# A helical minibinder and its interface with a DUF4393 protein

The target is a DUF4393 domain-containing protein from Gammaproteobacteria: MNLTDKRKVMTENNKSLDILGAKPLSESVKTVTEGTVQGVSALLSRICLPAAEEFGFLLKDKVSNWRSNNAAKMAAKANKILEGVPSQEKLSAHPKIAFKAVEDSSWTDDDVVLSLWAGLLVSSCTESGTDESNLIFINLLSQLTSSQVRVLKYACENAQVFIAPSGWIMAGDLIIEAVEIVRITNITDMHQLDRELDHLRQLGIIESGFNIHSTEADITPTALGLQLYVRSQGYVGSPIAFFEMSGPVEVKDPSEVKGRIYQNIFSDEFTPTEE

The starting minibinder has 73 residues: MDFIEEKLPKLSPKEQKKFRKEYNFLLRKANKVLKRAEEDGKLDDPNDPSIRFAMMYLFNYILVIEEIIRRAQ

In silico complex, binder last:
């Protein structure tokens, strides 16, 4: 018997699953893996028992089928990410963070947005179970439309990333045509695109947005935008290490200048003291 | 700018090329976001996001200048 096996904890918590119906254990396990309400309870019981209890109270207080299904989709995505996390059985999330991620993600059925929520929940799981640092990112993500999430995702996946002299992560310019923004967002109303990009700028996620004299949009992600993206991928490490694992940044950034620490990211032997 | 033109030539050609790329990048980024603030009528608003971004780029520009000075001694 493995007392640290979180799957055994979920099995021993079948009383919670059984409050939804009397089913054999094998069918309860299948229900957990199929993204049902029981799947949310099973995930939460494994990573944060107090949040699982709060979720149970929420169910009794008439959460709609639509919200319950959305939370179940997010939980299924989080389980899939956790399958790739080493020693996941040793990890747990702060109750406030776990419950808030489930509650806030229940208001959207968008698969891209739910994937980012799932990543935030996973990156909230630490050995101590007391890390609240993702609260900032949960609050930011809660304020975004699905179109804004797509802009963030595209920007962070396409930007060239380097380290400024101060040690701060930053991106080279990412300026794209309005046609590409329309393709990414499915928004053709230019006033809507303008205000959604400006909202991302006001939140500090991108640098600018539309230039009123141009058909181009500057969606260059900020350090905050890059960090939100990294944590939304389920990664808890340094954002520098995350982008290093994603492969080499385009050599011509920024117009052929690599940031000082860009070479450090790709060379563990760099020592700046002799220059 | 005259300050950079005075100190930078004292460094190796490789260092000159490196530092010119670094400070030109940072100045270009600062000018870009300041242009956005100007277009918004926000040049005098220290809480405007573009002004805050510009301050970050200019701070990093100062760090490049300090390193040039240190190496030119």
């Amino acid at each position: 018997m493995n007392l640290t096996d979180k799957r055994k904890v979920m099995t021993e918590n079948n009383k919670s699953l059984d409050i939804l119906g009397a089913k054999p254990l094998s069918e309860s396990v299948k229900t957990v893996t199929e993204g049902t309400v029981q799947g949310v309870s099973a995930l939460l019981s494994r990573i944060c028992l107090p949040a699982a209890e709060e979720f149970g109270f929420l169910l009794k207080d008439k959460v709609s089928n639509w919200r319950s299904n959305n939370a179940a989709k997010m939980a299924a995505k989080a389980n899939k990410i956790l399958e790739g996390v080493p020693s996941q059985e040793k990890l747990s999330a702060h109750p406030k963070i776990a419950f808030k991620a489930v509650e806030d993600s229940s208001w959207t059925d968008d698969d891209v947005v739910l994937s980012l929520w799932a990543g935030l929940l996973v990156s909230s799981c630490t050995e101590s179970g007391t890390d609240e640092s993702n609260l900032i990112f949960i609050n930011l993500l809660s304020q975004l439309t699905s179109s804004q999430v797509r802009v963030l995702k595209y920007a962070c996946e396409n930007a060239q990333v380097f380290i400024a002299p101060s040690g701060w992560i930053m991106a080279g310019d990412l300026i794209i045509e309005a046609v590409e923004i329309v393709r990414i967002t499915n928004i053709t109303d230019m006033h809507q695109l303008d205000r959604e990009l400006d909202h991302l700028r006001q939140l500090g996620i991108i640098e600018s947005g539309f230039n009123i004299h141009s058909t181009e949009a500057d969606i260059t992600p900020t350090a905050l935008g890059l960090q939100l993206y990294v944590r939304s991928q389920g990664y808890v490490g340094s954002p520098i290490a995350f982008f290093e694992m994603s492969g080499p940044v385009e050599v011509k950034d920024p117009s052929e200048v690599k940031g000082r620490i860009y070479q450090n990211i790709f060379s563990d032997e760099f020592t700046p003291t002799e220059e | 700018m005259d300050f950079i033109e005075e100190k930078l030539p004292k460094l190796s050609p490789k260092e000159q090329k490196k530092f010119r790329k670094e400070y030109n990048f940072l100045l270009r980024k600062a000018n870009k976001v300041l242009k956005r603030a100007e277009e918004d009528g926000k040049l005098d608003d220290p809480n405007d996001p573009s002004i805050r971004f510009a301050m970050m780029y200019l701070f990093n520009y100062i760090l490049v200048i300090e390193e040039i000075i240190r190496r030119a001694q």

The site has a charged region, including target D173, D198, R201, E207 and D218, and a more hydrophobic one around target F162, P165, M170 and I265. The binder faces both with helices 2 and 3. Each round tries one or two swaps on the working design, the best so far. All structures and binding effects here are computed, and only experiments could confirm them.

## Helix 2 and the target's S166 loop

Round 1. Binder E22, on helix 2, has no steady partner on the target. What does E22Y do?

Prediction: Binding is expected to stay about the same, so E22 remains. The pose shifts and the tyrosine lies against target F162, P165, I265, F270 and P272, while binder F25 leaves target G172. Added contacts need not add up to a gain.

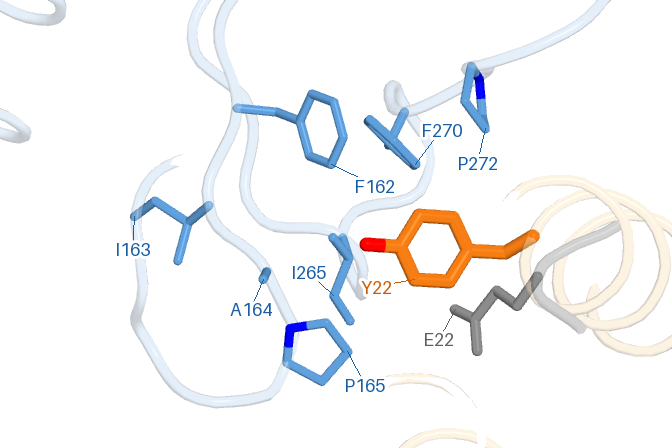
E22Y near target F162, P165, I265, F270 and P272, with the old side chain gray, the new one orange and target residues blue. Dashes in these pictures mark polar contacts in a single prediction; the text counts only contacts that most of the models share.

Round 2. Binder K29 forms salt bridges with target D173 and E207, while binder R36 pairs with target D198 and hydrogen-bonds to S208. How does K29M/R36K fare?

Prediction: The variant is predicted to bind far worse and is dropped. Its pose is too uncertain to give contacts. Methionine lacks the charge and lysine offers less hydrogen bonding than arginine, so either swap could be responsible.

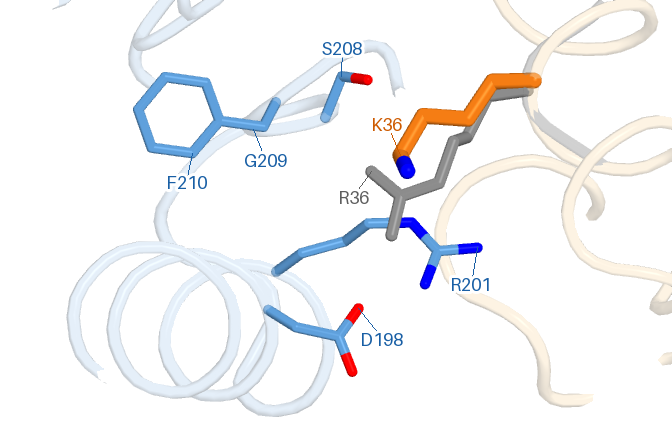
R36K laid onto the earlier pose, near target D198, R201 and S208.

Round 3. Binder E39 grazes target N211 and H213. On helix 3, binder N60 rests on target P165 and hydrogen-bonds to S166. What follows from E39R/N60E?

Prediction: The modelled interface improves greatly, and both swaps enter the working design. In a shifted pose, E60 keeps the hydrogen bonds and fits against target A164, P165 and S166, while R39 only brushes target F210, N211 and I212. Glutamate's reach may help, as may positive charge near an acidic site, but the effects cannot be separated.

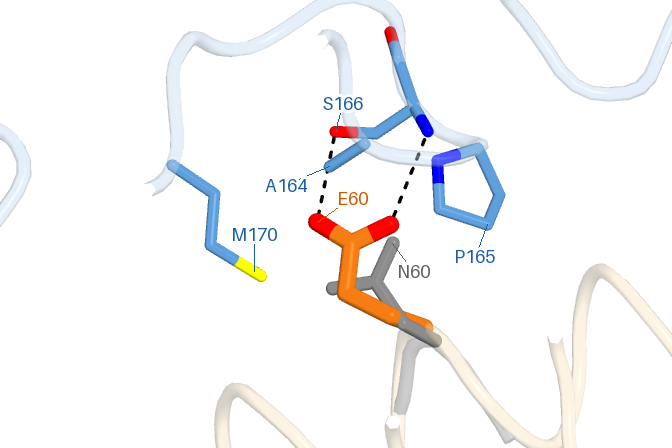
N60E beside target A164, P165, S166 and M170.

## Target R201 and the flanking loops

Round 4. Binder K18 hydrogen-bonds to the backbone of target S267, and binder S50 to target R201. What about K18Q/S50K?

Prediction: This is expected to be a much weaker binder, with no reliable pose, and it is set aside. Lysine at position 50 may repel target R201, though losing K18 could also matter.

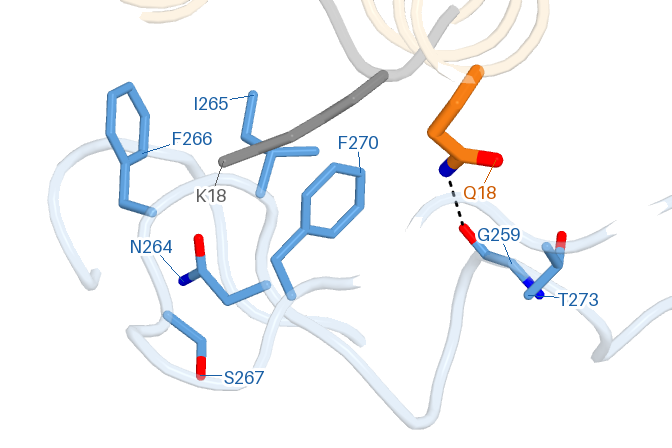
K18Q near target I265, F266, S267 and F270.

Round 5. At opposite ends of helix 3's contact face, binder P49 sits against target R201 and Q202, and binder L63 against target P165 and S166. Where does P49E/L63Q lead?

Prediction: The modelled interaction gets much weaker, so neither swap stays. The pose shifts, E49 touches only target Q202, and Q63 scarcely reaches target P165. Binder D48 also loses its salt bridge to target R201. Polar side chains probably fit these packing positions poorly.

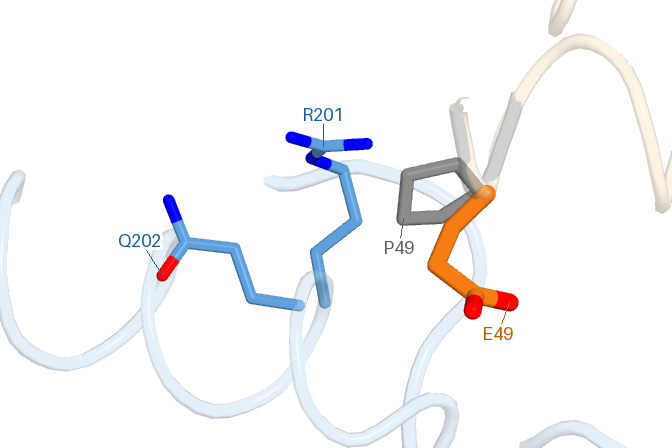
P49E near target R201 and Q202, with the old binder laid onto the new pose.

Round 6. Binder R36 engages target D198, R201 and S208, and D48, in a binder loop, pairs with target R201. What happens with R36Q/D48Y?

Prediction: The modelled interface deteriorates sharply, and the pair is discarded. The binder cannot be placed with confidence, but each swap removes a charge used in a salt bridge, a plausible cause.

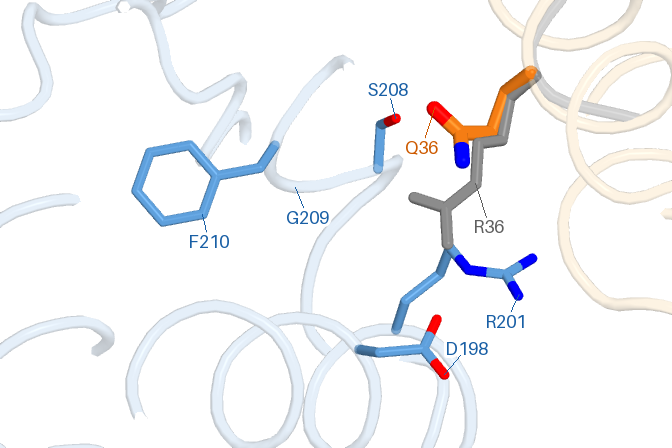
R36Q laid onto the earlier pose, beside target D198, R201 and S208.

## The hydrophobic patch and the periphery

Round 7. Binder E22 now touches target I265, and binder V33 just reaches target E207. How does E22F/V33H compare?

Prediction: This design is predicted to bind better, and both swaps are carried forward. F22 nestles against target F162, P165 and I265, and H33 hydrogen-bonds to target E207. Both look chemically suitable, but tyrosine's neutral result in round 1 cautions against crediting the ring at position 22 alone.

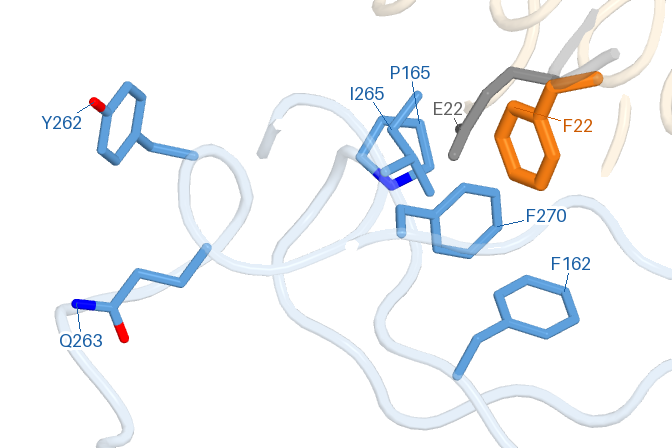
E22F among target F162, P165, I265 and F270.

Round 8. Binder E60 lies against target P165, S166 and M170, hydrogen-bonding to the serine's backbone and side chain. What does E60F bring?

Prediction: The modelled interaction gets weaker, and E60 stays. Phenylalanine covers target A164, P165 and S166 but cannot form those hydrogen bonds, which probably accounts for part of the loss. Binder Y57 also leaves target M170.

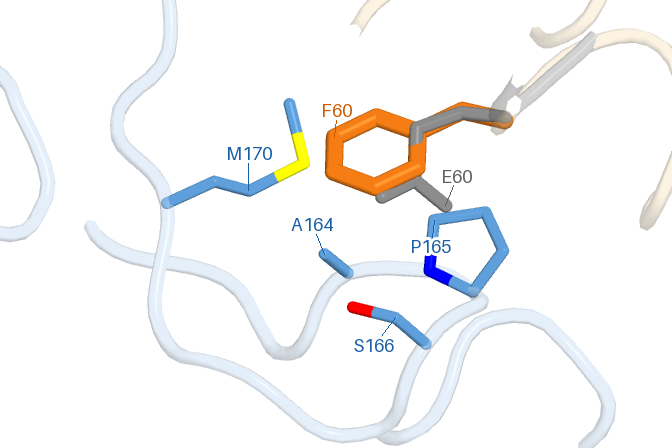
E60F beside target A164, P165, S166 and M170.

Round 9. Binder K21 leans on target P272. What is the effect of K21Q?

Prediction: The modelled interaction holds about level, and K21 is retained. Glutamine touches the same proline, suggesting that this contact needs no charge.

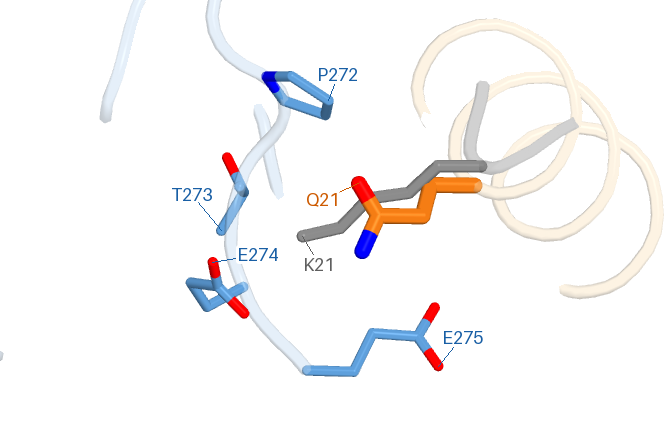
K21Q near target P272, T273, E274 and E275.

Round 10. Binder E66, on helix 3, makes no lasting target contact. What comes of E66A?

Prediction: Expected binding is essentially unchanged, and the swap is not adopted. Alanine finds no partner either, as befits a position outside the interface.

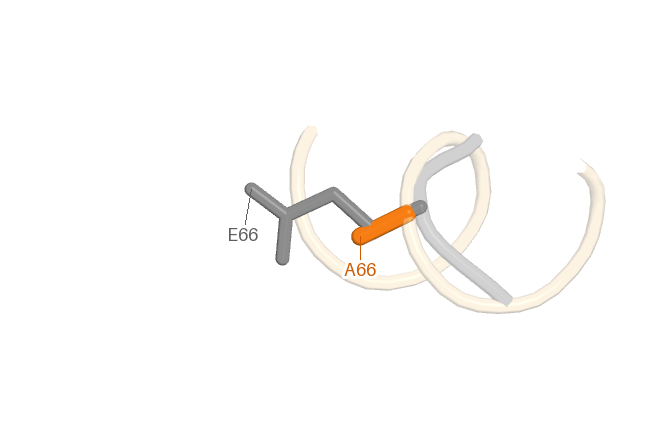
E66A, with no target residue close enough to draw.

## Around target E207 and along both helices

Round 11. Binder K18 hydrogen-bonds to the backbone at target I265 and S267, and binder H33 to target E207. How does K18Y/H33K turn out?

Prediction: It is predicted to bind far worse and is left behind. Y18 touches target I265, F270 and P272 without the backbone bonds, and binder F19 and R71 lose hold of target F266. These losses may outweigh K33's new salt bridge to target E207, although neither swap is tested alone.

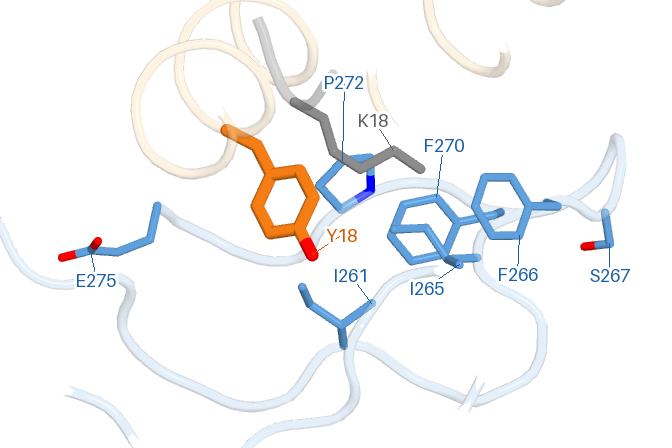
K18Y near target I265, S267, F270 and P272.

Round 12. Binder H33 and E60 hydrogen-bond to target E207 and S166, respectively. What should we expect of H33L/E60D?

Prediction: The modelled interface deteriorates, so the working design stands. L33 hardly meets target E207. D60 still bonds to target S166 but no longer reaches M170. The missing histidine bond, the shorter acid or both may be to blame.

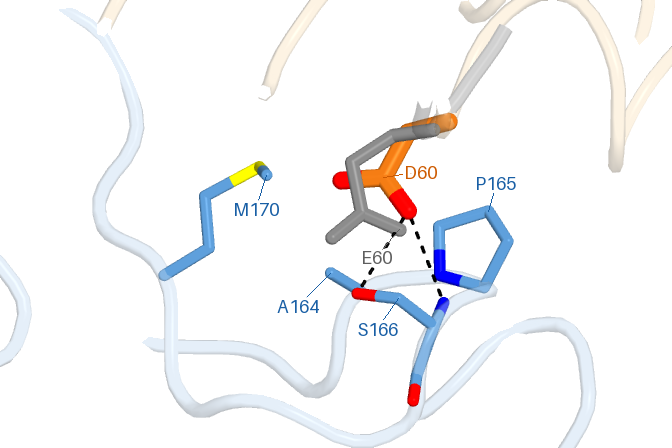
E60D beside target A164, P165, S166 and M170.

Round 13. Neither binder E38 nor M55 steadily touches the target. What does E38K/M55A do?

Prediction: Modelled binding is much the same, and neither swap is kept. The new side chains also lack steady partners, which probably explains the indifference.

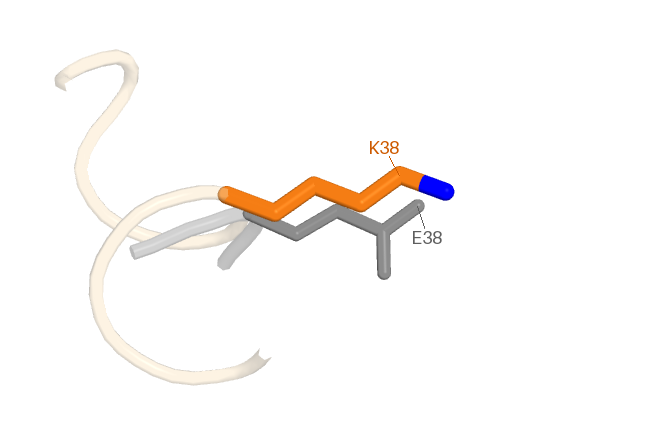
E38K, with no target residue within drawing distance.

Round 14. Binder F53, on helix 3, presses against target E207 and T222. How does F53L fare?

Prediction: The result is expected to be a stronger binder and becomes the working design. Leucine keeps only the contact with target E207, while binder M56 meets target M170 and binder D40 pairs with target R201. A smaller side chain may let the helices settle more comfortably.

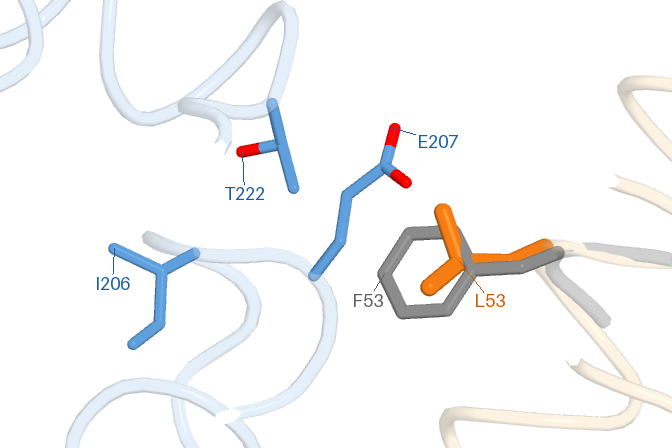
F53L near target I206, E207 and T222.

Round 15. Binder K32 forms a salt bridge with target D218, as binder D40 does with target R201. What follows from K32A/D40T?

Prediction: The modelled interaction gets weaker, and the swaps are dropped. Neither new residue holds a target contact, and binder D48 and P49 also part from target R201. Lost charge pairing is the likely cause, though each swap's share is unknown.

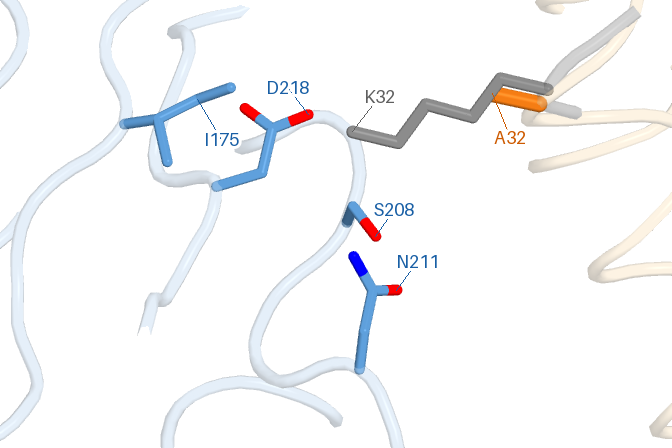
K32A near target I175, S208, N211 and D218.

## The interface as a whole

The best design comes from round 14, carries E22F/V33H/E39R/F53L/N60E and is predicted to bind far better than the start, with a confidently modelled interface: MDFIEEKLPKLSPKEQKKFRKFYNFLLRKANKHLKRAERDGKLDDPNDPSIRLAMMYLFEYILVIEEIIRRAQ

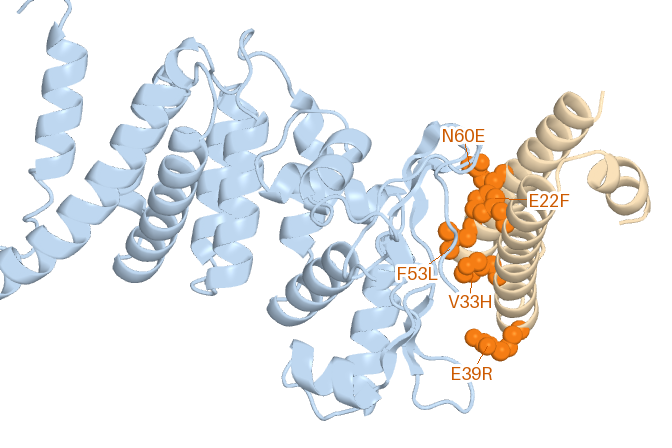
The final complex, with the target pale blue, the binder pale orange and side chains that differ from the start as orange spheres.

The predictions favor matched charges: basic binder residues at 28, 29, 32 and 36 facing the target's acids, and binder D40, D48, P49 and S50 around target R201. They also favor binder K18 and H33 as hydrogen-bond partners for the target's S267 backbone and E207, and nonpolar binder F22 and L63 against target P165. These preferences rest on contacts and paired swaps, so individual contributions remain uncertain, as does that of binder R39.

Single swaps speak more directly: leucine is favored over phenylalanine at binder position 53, and glutamate, hydrogen-bonded to target S166, over phenylalanine at 60. Binder positions 21, 38, 55 and 66 tolerate the changes tried. The predictions argue against stripping charges from the central salt bridges, placing lysine at binder position 50 beside target R201, and trading hydrogen bonds to the target's backbone for aromatic bulk.